Antibody variants against a putative Fis-like DNA-binding protein

The target is a bacterial putative Fis-like DNA-binding protein: MKRSNELSDCVKRSLERYFKDMDGEKPTSIYEMVLKNIEKPMIETVLGKAAGNLSLASQMLGVTRNTLRKKMQQLRIKG

The starting antibody Fv, numbered sequentially along each chain: VH: EVQLVQSGAEVKKPGSSVKVSCKASGYTFTKRVIHWVRQAPGQGLEWIGYIILKSGETKYAQKFQGRVTLTSDKSTSTAYMELSSLRSEDTAVYYCARLARGPTEKQVWGQGTTVTVSS VL: DIQMTQSPSSLSASVGDRVTITCRASEHLILHLSWYQQKPGKVPKLLIYNILFPAEGVPSRFSGSGSGTDFTLTISSLQPEDVATYYCQHKQNQRITFGQGTRLEIK

A model of the two together, with the target as the first chain:
Amino acid sequence: MKRSNELSDCVKRSLERYFKDMDGEKPTSIYEMVLKNIEKPMIETVLGKAAGNLSLASQMLGVTRNTLRKKMQQLRIKG
Amino acid sequence: EVQLVQSGAEVKKPGSSVKVSCKASGYTFTKRVIHWVRQAPGQGLEWIGYIILKSGETKYAQKFQGRVTLTSDKSTSTAYMELSSLRSEDTAVYYCARLARGPTEKQVWGQGTTVTVSS
Amino acid sequence: DIQMTQSPSSLSASVGDRVTITCRASEHLILHLSWYQQKPGKVPKLLIYNILFPAEGVPSRFSGSGSGTDFTLTISSLQPEDVATYYCQHKQNQRITFGQGTRLEIK
């Protein structure tokens, strides 16, 4: 059996289930759905580690503070 | 504009059957799914089943298996729900709906059809 | 079919309050948990698609969260027009189940 990582397996299982439950209809936004479902807990976790400090959180995430703010707004995360 | 327009209200006696129509307009009649949902007075939403319009394939909630039949007529872009052996508990508003395939697609509901079962 | 339990069954809150409605599933869900708003005499309206995605035109005060079996709809600052019944909906094994609903009122 080929070993894979926990994150990769979770994404694969989630998508397989998602396609099955679309009842043969073609989904229209898989990229955005997967991205947002990963990004929200990732950003919330890093914000927690940074004690709400946006500058530190953006550094930890490897994005600009402006990018972090935009993502938080899009994901409806309290900042 | 995408619309689902349902047939008018029905008053039925216990033991009879009702057939509600749901006519689709404003989109290409392709492989889409029409869901049926009902709501009894003062109660919550209850899923009945779906039909895939192109193939006629159906799936029903266990509660309705054996009493409900979903059909479609491709030439008129119309889906039908027939519920047999009606009881007073079947008194409800019956909806057809085309559910969204993603976050930006508009979900479309029919206006609802009131079915009243009384002696 | 999967069981969905909403809590609370009814809720009374003041304008400006933070409101939280919870939906618990009997089995682990992946992505197919959505939230609906229904005002009296109206058809249900999709509010949150697949846990996190507000439908078009949904005010920013509405948000969804959760994973596994526990999911939450949050209204950050309740408005008078938010008086409605709220339903969670999941889809699994090509079948749909709605929660029993949460009736929200203004004090």
């Amino acid at each position: 059996m080929k070993r894979s990582n926990e994150l990769s397996d979770c994404v694969k299982r989630s998508l397989e289930r998602y396609f099955k439950d679309m009842d043969g209809e073609k989904p229209t936004s898989i990229y955005e759905m997967v991205l947002k479902n990963i990004e929200k807990p990732m950003i919330e976790t890093v914000l927690g580690k940074a004690a709400g400090n946006l500058s530190l959180a953006s550094q930890m995430l490897g994005v600009t503070r402006n990018t972090l703010r935009k993502k938080m707004q899009q994901l409806r995360i309290k900042g | 504009e995408v619309q689902l327009v349902q047939s008018g209200a029905e008053v039925k006696k216990p033991g009879s059957s009702v057939k509600v129509s749901c006519k689709a307009s404003g989109y290409t009649f392709t492989k889409r799914v029409i869901h049926w949902v009902r709501q009894a007075p003062g109660q919550g939403l209850e899923w009945i089943g779906y039909i895939i319009l192109k193939s006629g394939e159906t799936k029903y909630a266990q509660k309705f298996q054996g009493r409900v039949t979903l059909t479609s007529d491709k030439s008129t872009s119309t889906a039908y729900m027939e519920l047999s052996s009606l009881r007073s508990e079947d008194t409800a508003v019956y909806y057809c709906a085309r559910l969204a395939r993603g976050p930006t697609e508009k979900q479309v509901w029919g206006q609802g059809t009131t079915v009243t079962v009384s002696s | 079919d999967i069981q969905m339990t909403q809590s609370p069954s009814s809720l009374s809150a003041s304008v400006g309050d933070r409101v939280t409605i919870t939906c618990r599933a009997s089995e682990h869900l992946i992505l197919h948990l959505s939230w609906y708003q229904q005002k009296p005499g109206k058809v249900p309206k999709l509010l949150i698609y697949n846990i996190l995605f507000p439908a078009e035109g949904v005010p920013s005060r509405f948000s969804g969260s959760g994973s596994g079996t526990d999911f939450t709809l949050t209204i950050s600052s309740l408005q008078p027009e938010d008086v409605a019944t709220y339903y969670c909906q999941h889809k699994q094994n090509q079948r749909i189940t709605f929660g029993q609903g949460t009736r929200l009122e203004i004090k």

All structures and effects on binding described here come from computer prediction, not from experiments.

1. Q: Light H32 rests against target Y18 and D21, and light P54 against target R76. Light Q94 touches target D23 and makes a backbone hydrogen bond with D21. What does light H32L/P54Q/Q94H do?

A: Predicted affinity is essentially unchanged, so the starting design remains the template. Leucine keeps the old packing, while light H94 adds a hydrogen bond to target D23 and touches K20. Light Q54 only grazes target R76, so gains and losses may cancel.

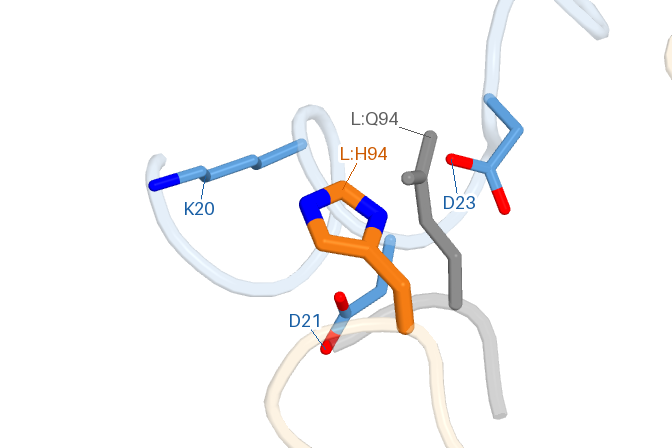
Light Q94H with target K20, D21 and D23; in close-ups, old side chains are gray, new ones orange and target residues blue. These views use one predicted model apiece and draw its polar contacts as dashes; some don't hold up in repeat predictions, and the text doesn't count them.

2. Q: Heavy Y50 hydrogen-bonds to target D23, heavy R101 lies against target M22 and E25, and light P54 meets target R76. How does heavy Y50D/R101T with light P54I compare?

A: It ranks about level, and the template stays. Heavy D50 puts a negative charge beside target D23, heavy T101 has no stable contact, and light I54 hardly reaches target R76. New contacts elsewhere, including light N50 with target N37, may compensate.

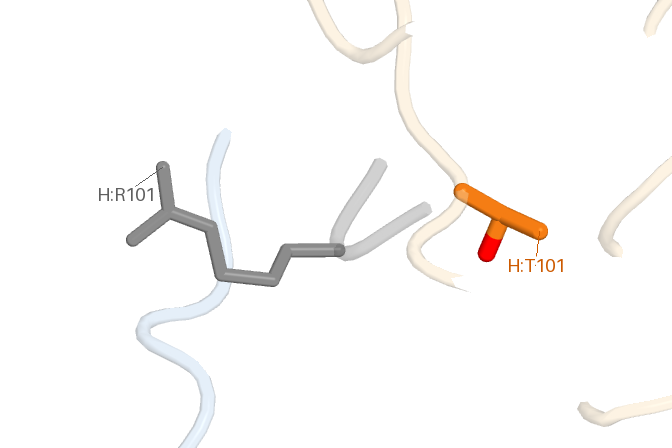
Heavy R101T, with the old binder laid onto the new pose and no target residue near enough to draw.

3. Q: Heavy G102 skims target T28, light L29 has no lasting contact, and light L31 packs against target Y18 and N37. What follows from heavy G102N with light L29G/L31F?

A: Computed binding goes up, and this becomes the template. Heavy N102 hydrogen-bonds to the target loop at E25, K26 and T28. Light F31 extends its reach to target S14 and M33, while light G29 contributes little contact. A polar side chain on the loop and a broad ring against the helices both plausibly help, though neither is tested alone.

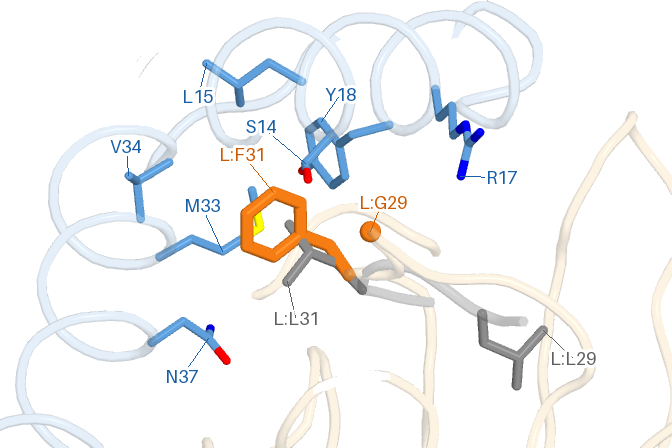
Light L31F/L29G with target S14, L15, R17, Y18, M33, V34 and N37.

4. Q: Heavy V33 just brushes target D23, heavy L99 makes no steady contact, and light F31 covers target S14, Y18, M33 and N37. What about heavy V33Y/L99G with light F31I?

A: The variant ranks far lower and is dropped. Its position on the target is too uncertain to read contacts from. Losing the ring may matter, but so may either heavy swap.

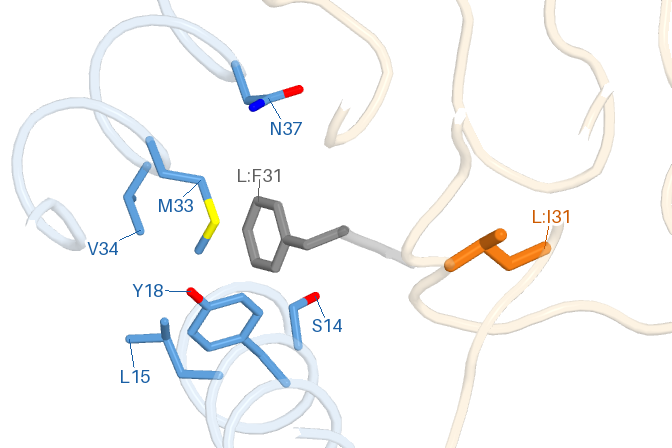
Light F31I with target S14, L15, Y18, M33, V34 and N37, the variant laid onto the template's pose.

5. Q: Heavy V33 is marginally in touch with target D23, as is heavy P103 with target Y18, T28 and S29. How does heavy V33Y/P103V fare?

A: It is predicted to diminish binding, so the template holds. Tyrosine packs against target D23 and G24, but valine finds no stable partner, and heavy R101 and N102 lose their backbone hydrogen bonds with target E25. Added bulk or the loss of a rigid proline may displace the CDR-H3 loop.

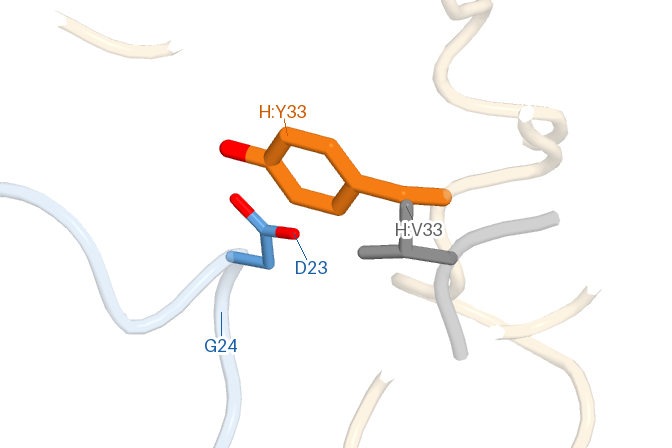
Heavy V33Y with target D23 and G24.

6. Q: Heavy Y50 now barely meets target D23. Light H32 touches target Y18, D21 and M22, hydrogen-bonding to the Y18 backbone, and light L52 lies along target K36, N37 and K40. What does heavy Y50F with light H32P/L52A do?

A: Predicted affinity decreases sharply, and the swaps are discarded. No reliable pose emerges. Proline could distort the loop carrying light F31, and alanine offers less packing surface, but both explanations are conjecture.

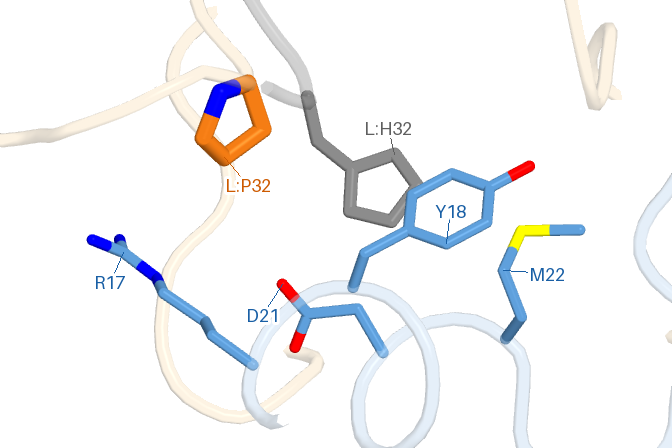
Light H32P with target R17, Y18, D21 and M22.

7. Q: Light H32 sits against target Y18, D21 and M22. Light K91 forms a salt bridge with target D23, and light N93 a backbone hydrogen bond with target D21. What comes of light H32T/K91M/N93Y?

A: The set is computed to be unfavorable and is not kept. Threonine still touches target Y18 and hydrogen-bonds to D21, while tyrosine keeps the backbone bond and adds packing with target K20. Neutral methionine cannot pair with target D23, making the lost salt bridge a likely cost.

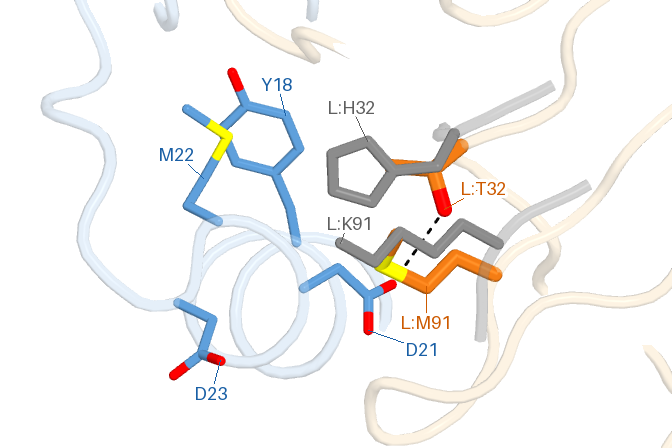
Light H32T/K91M with target Y18, D21, M22 and D23.

8. Q: Light F31 spans target S14, Y18, M33 and N37, light P54 touches target R76, and light N93 makes a backbone bond with target D21. Where does light F31L/P54N/N93H rank?

A: It ranks lower, leaving the template in place. The pose is too uncertain to show a cause, although this is another loss involving removal of the light F31 ring.

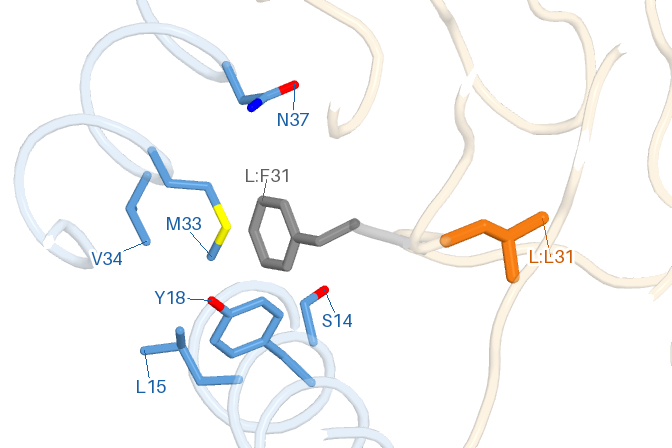
Light F31L with target S14, L15, Y18, M33, V34 and N37, the variant laid onto the template's pose.

9. Q: Heavy T104 grazes target T28 and S29, light L52 packs along target K36, N37 and K40, and light P54 rests on target R76. What is the effect of heavy T104G with light L52I/P54A?

A: Predicted affinity increases greatly, giving a new template. The swapped residues gain no partners: isoleucine keeps leucine's, alanine scarcely touches target R76, and glycine has no steady contact. However, heavy R101 now forms a salt bridge with target D23 and hydrogen-bonds to the D21 backbone, and heavy Y50 hydrogen-bonds to target D23. Glycine may let CDR-H3 settle differently, though the credit cannot be divided.

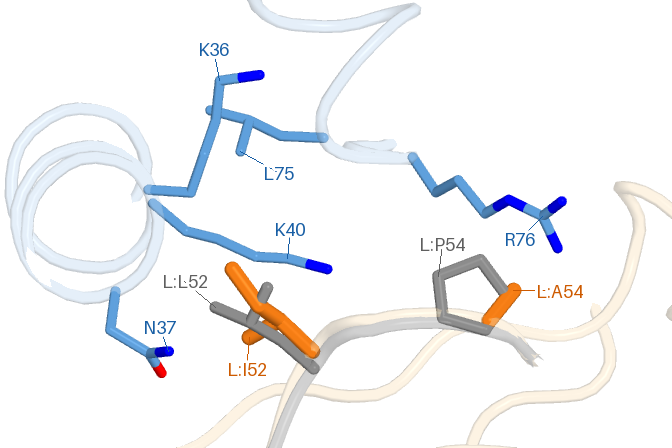
Light L52I/P54A with target K36, N37, K40, L75 and R76.

10. Q: Heavy R101 pairs with target D23 and bonds to the D21 and M22 backbone. Heavy N102 bonds to the backbone of target K26 and T28, and light N93 to target K20 and D21. What happens with heavy R101I/N102S and light N93K?

A: Computed binding goes down, and the template is retained. Isoleucine packs against target M22 and E25 but offers neither charge nor side-chain hydrogen bonds. Serine holds target T28 without reaching K26, and lysine loses the hydrogen bond to target K20. The thinner polar network probably costs more now that heavy R101 engages target D23, which it did not in variant 2.

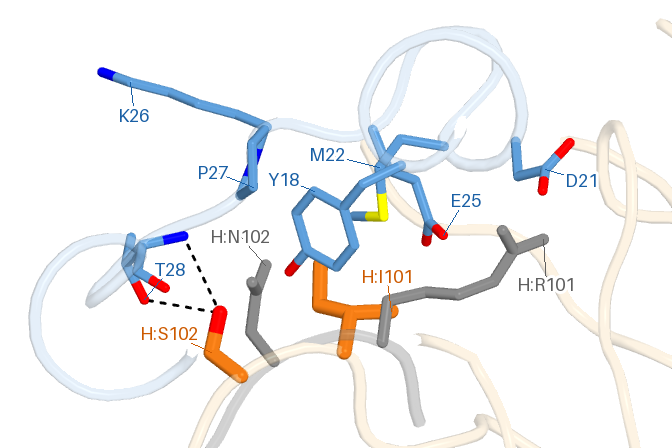
Heavy R101I/N102S with target Y18, D21, M22, E25, K26, P27 and T28.

11. Q: Light F31 contacts target S14, Y18, M33, V34 and N37. Light H32 lies against target Y18, D21 and M22, and light Q92 brushes target R17 and D21. How does light F31I/H32F/Q92N do?

A: It ranks much lower and is set aside. The antibody shifts, leaving light I31 against target R17 and light F32 against target R17 and Y18. Light N92 gains a backbone bond with target D21, but heavy Y50 leaves target D23. A ring one position along apparently cannot replace light F31.

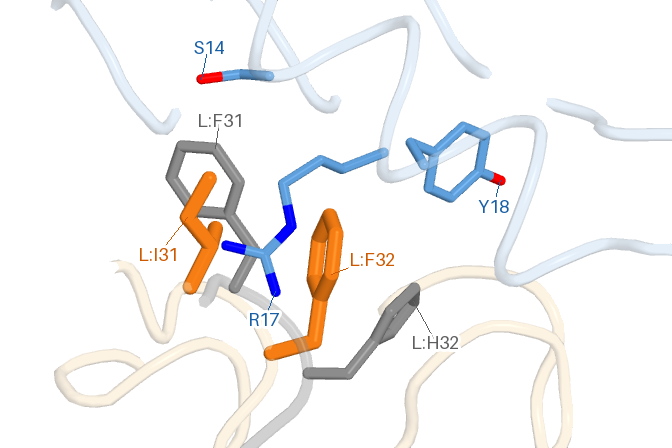
Light F31I/H32F with target S14, R17 and Y18, the old binder laid onto the new pose.

12. Q: Heavy Y50 hydrogen-bonds to target D23, light F31 bridges the target's Y18 and M33 helices, and light I52 lines target K36, N37 and K40. What does heavy Y50K with light F31T/I52A bring?

A: It is predicted to diminish binding greatly and is not adopted. In a shifted pose, heavy K50 forms a salt bridge with target D23 while heavy R101 loses its own. Light T31 only skims target R17, and light A52 keeps just target K40. Lost hydrophobic packing is a likely contributor.

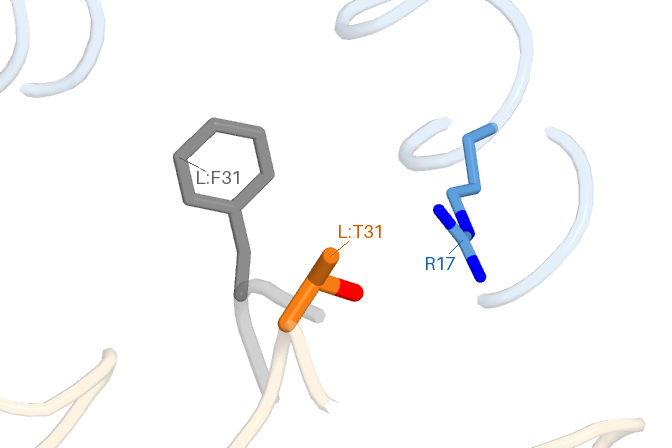
Light F31T with target R17, the old binder laid onto the new pose.

13. Q: Heavy A100 has no stable target contact, while light H32 touches target Y18, D21 and M22 and bonds to the Y18 backbone. What results from heavy A100K with light H32T?

A: The pair is predicted to boost binding and becomes the template. Lysine makes no steady contact and threonine only grazes target Y18 and D21, so the contacts do not explain the gain. Histidine appears dispensable here, suggesting that the loss in variant 7 came from its other swaps.

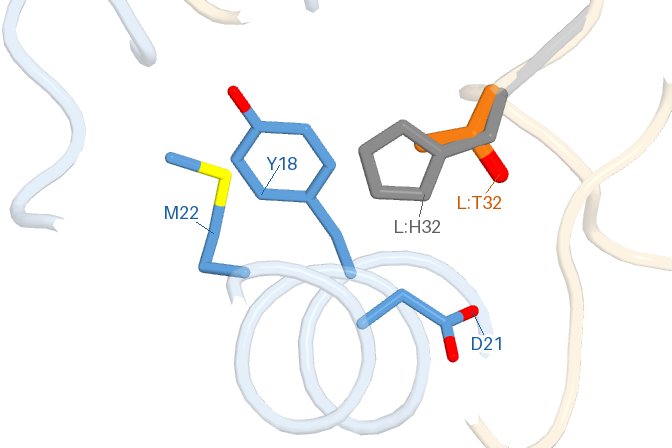
Light H32T with target Y18, D21 and M22.

14. Q: Heavy Y50 packs against and hydrogen-bonds to target D23, and light F31 now touches target S14, L15, Y18, M33, V34 and N37. How does heavy Y50I with light F31T compare?

A: Computed binding goes down steeply, and the template stands. There is no trustworthy pose. Isoleucine lacks tyrosine's hydroxyl and threonine is much smaller than phenylalanine, so either swap could contribute.

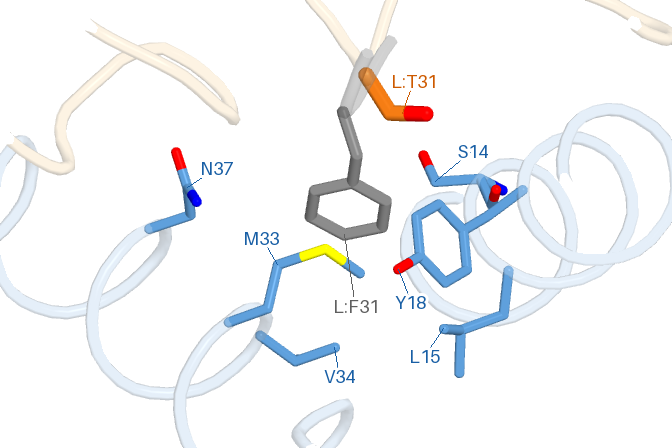
Light F31T with target S14, L15, Y18, M33, V34 and N37, the variant laid onto the template's pose.

15. Q: Light F31 fills the patch around target Y18 and M33. Light N50 touches target M33 and makes a backbone bond with N37, and light Q92 rests against target R17. What does light F31L/N50S/Q92L do?

A: Predicted affinity decreases, so the template is unchanged. Light S50 and L92 preserve the old contacts, whereas light L31 reaches only target S14 and Y18. This points to the ring's wider coverage as the main loss.

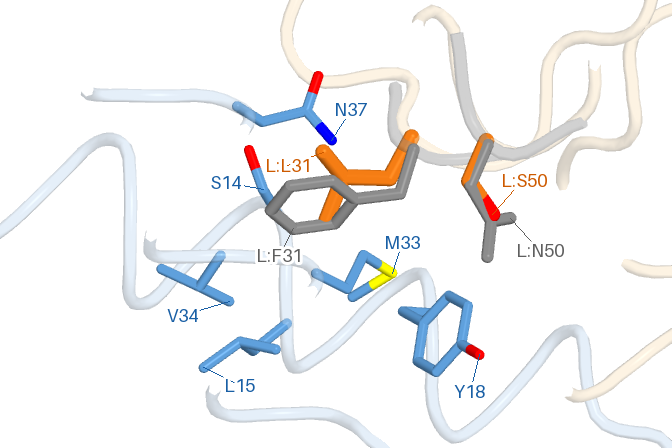
Light F31L/N50S with target S14, L15, Y18, M33, V34 and N37.

The best design is variant 13, which carries heavy A100K/G102N/T104G and light L29G/L31F/H32T/L52I/P54A. It ranks far higher than the start, with a confidently predicted interface: VH: EVQLVQSGAEVKKPGSSVKVSCKASGYTFTKRVIHWVRQAPGQGLEWIGYIILKSGETKYAQKFQGRVTLTSDKSTSTAYMELSSLRSEDTAVYYCARLKRNPGEKQVWGQGTTVTVSS VL: DIQMTQSPSSLSASVGDRVTITCRASEHGIFTLSWYQQKPGKVPKLLIYNIIFAAEGVPSRFSGSGSGTDFTLTISSLQPEDVATYYCQHKQNQRITFGQGTRLEIK

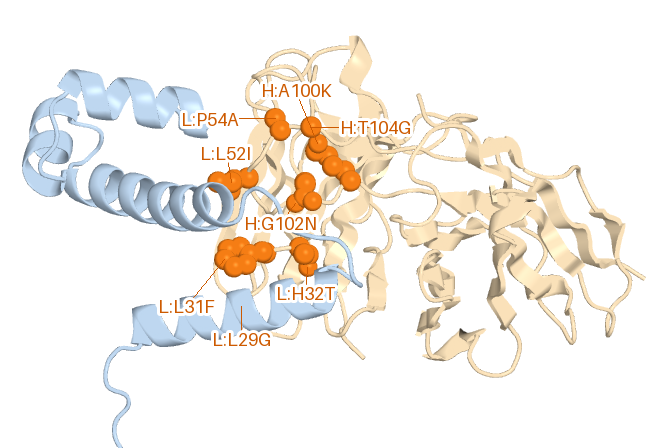
The final complex, with the target pale blue, the binder pale orange and side chains that differ from the start as orange spheres.

The predictions favor phenylalanine at light 31, covering target S14, L15, Y18, M33, V34 and N37. Every variant that replaces it with leucine, isoleucine or threonine ranks lower, though always alongside other swaps. Nearby, they favor a sizable hydrophobic residue such as light I52 along target K36, N37 and K40, with light F53 against target M33 and K36.

Around target D21 and D23, they favor positive charges and hydrogen-bond donors: heavy R101, light K91 and heavy Y50. Heavy N102 supplies hydrogen bonds to the target backbone at K26 and T28. Small residues at heavy 104 and light 54 belong to the best design despite contributing little direct contact.

The swaps to avoid on these predictions are those that shrink light 31 or remove the positive charges paired with target D23. Alanine at light 52, proline at light 32 and tyrosine at heavy 33 also appear only in lower-ranking variants, although none is tested alone.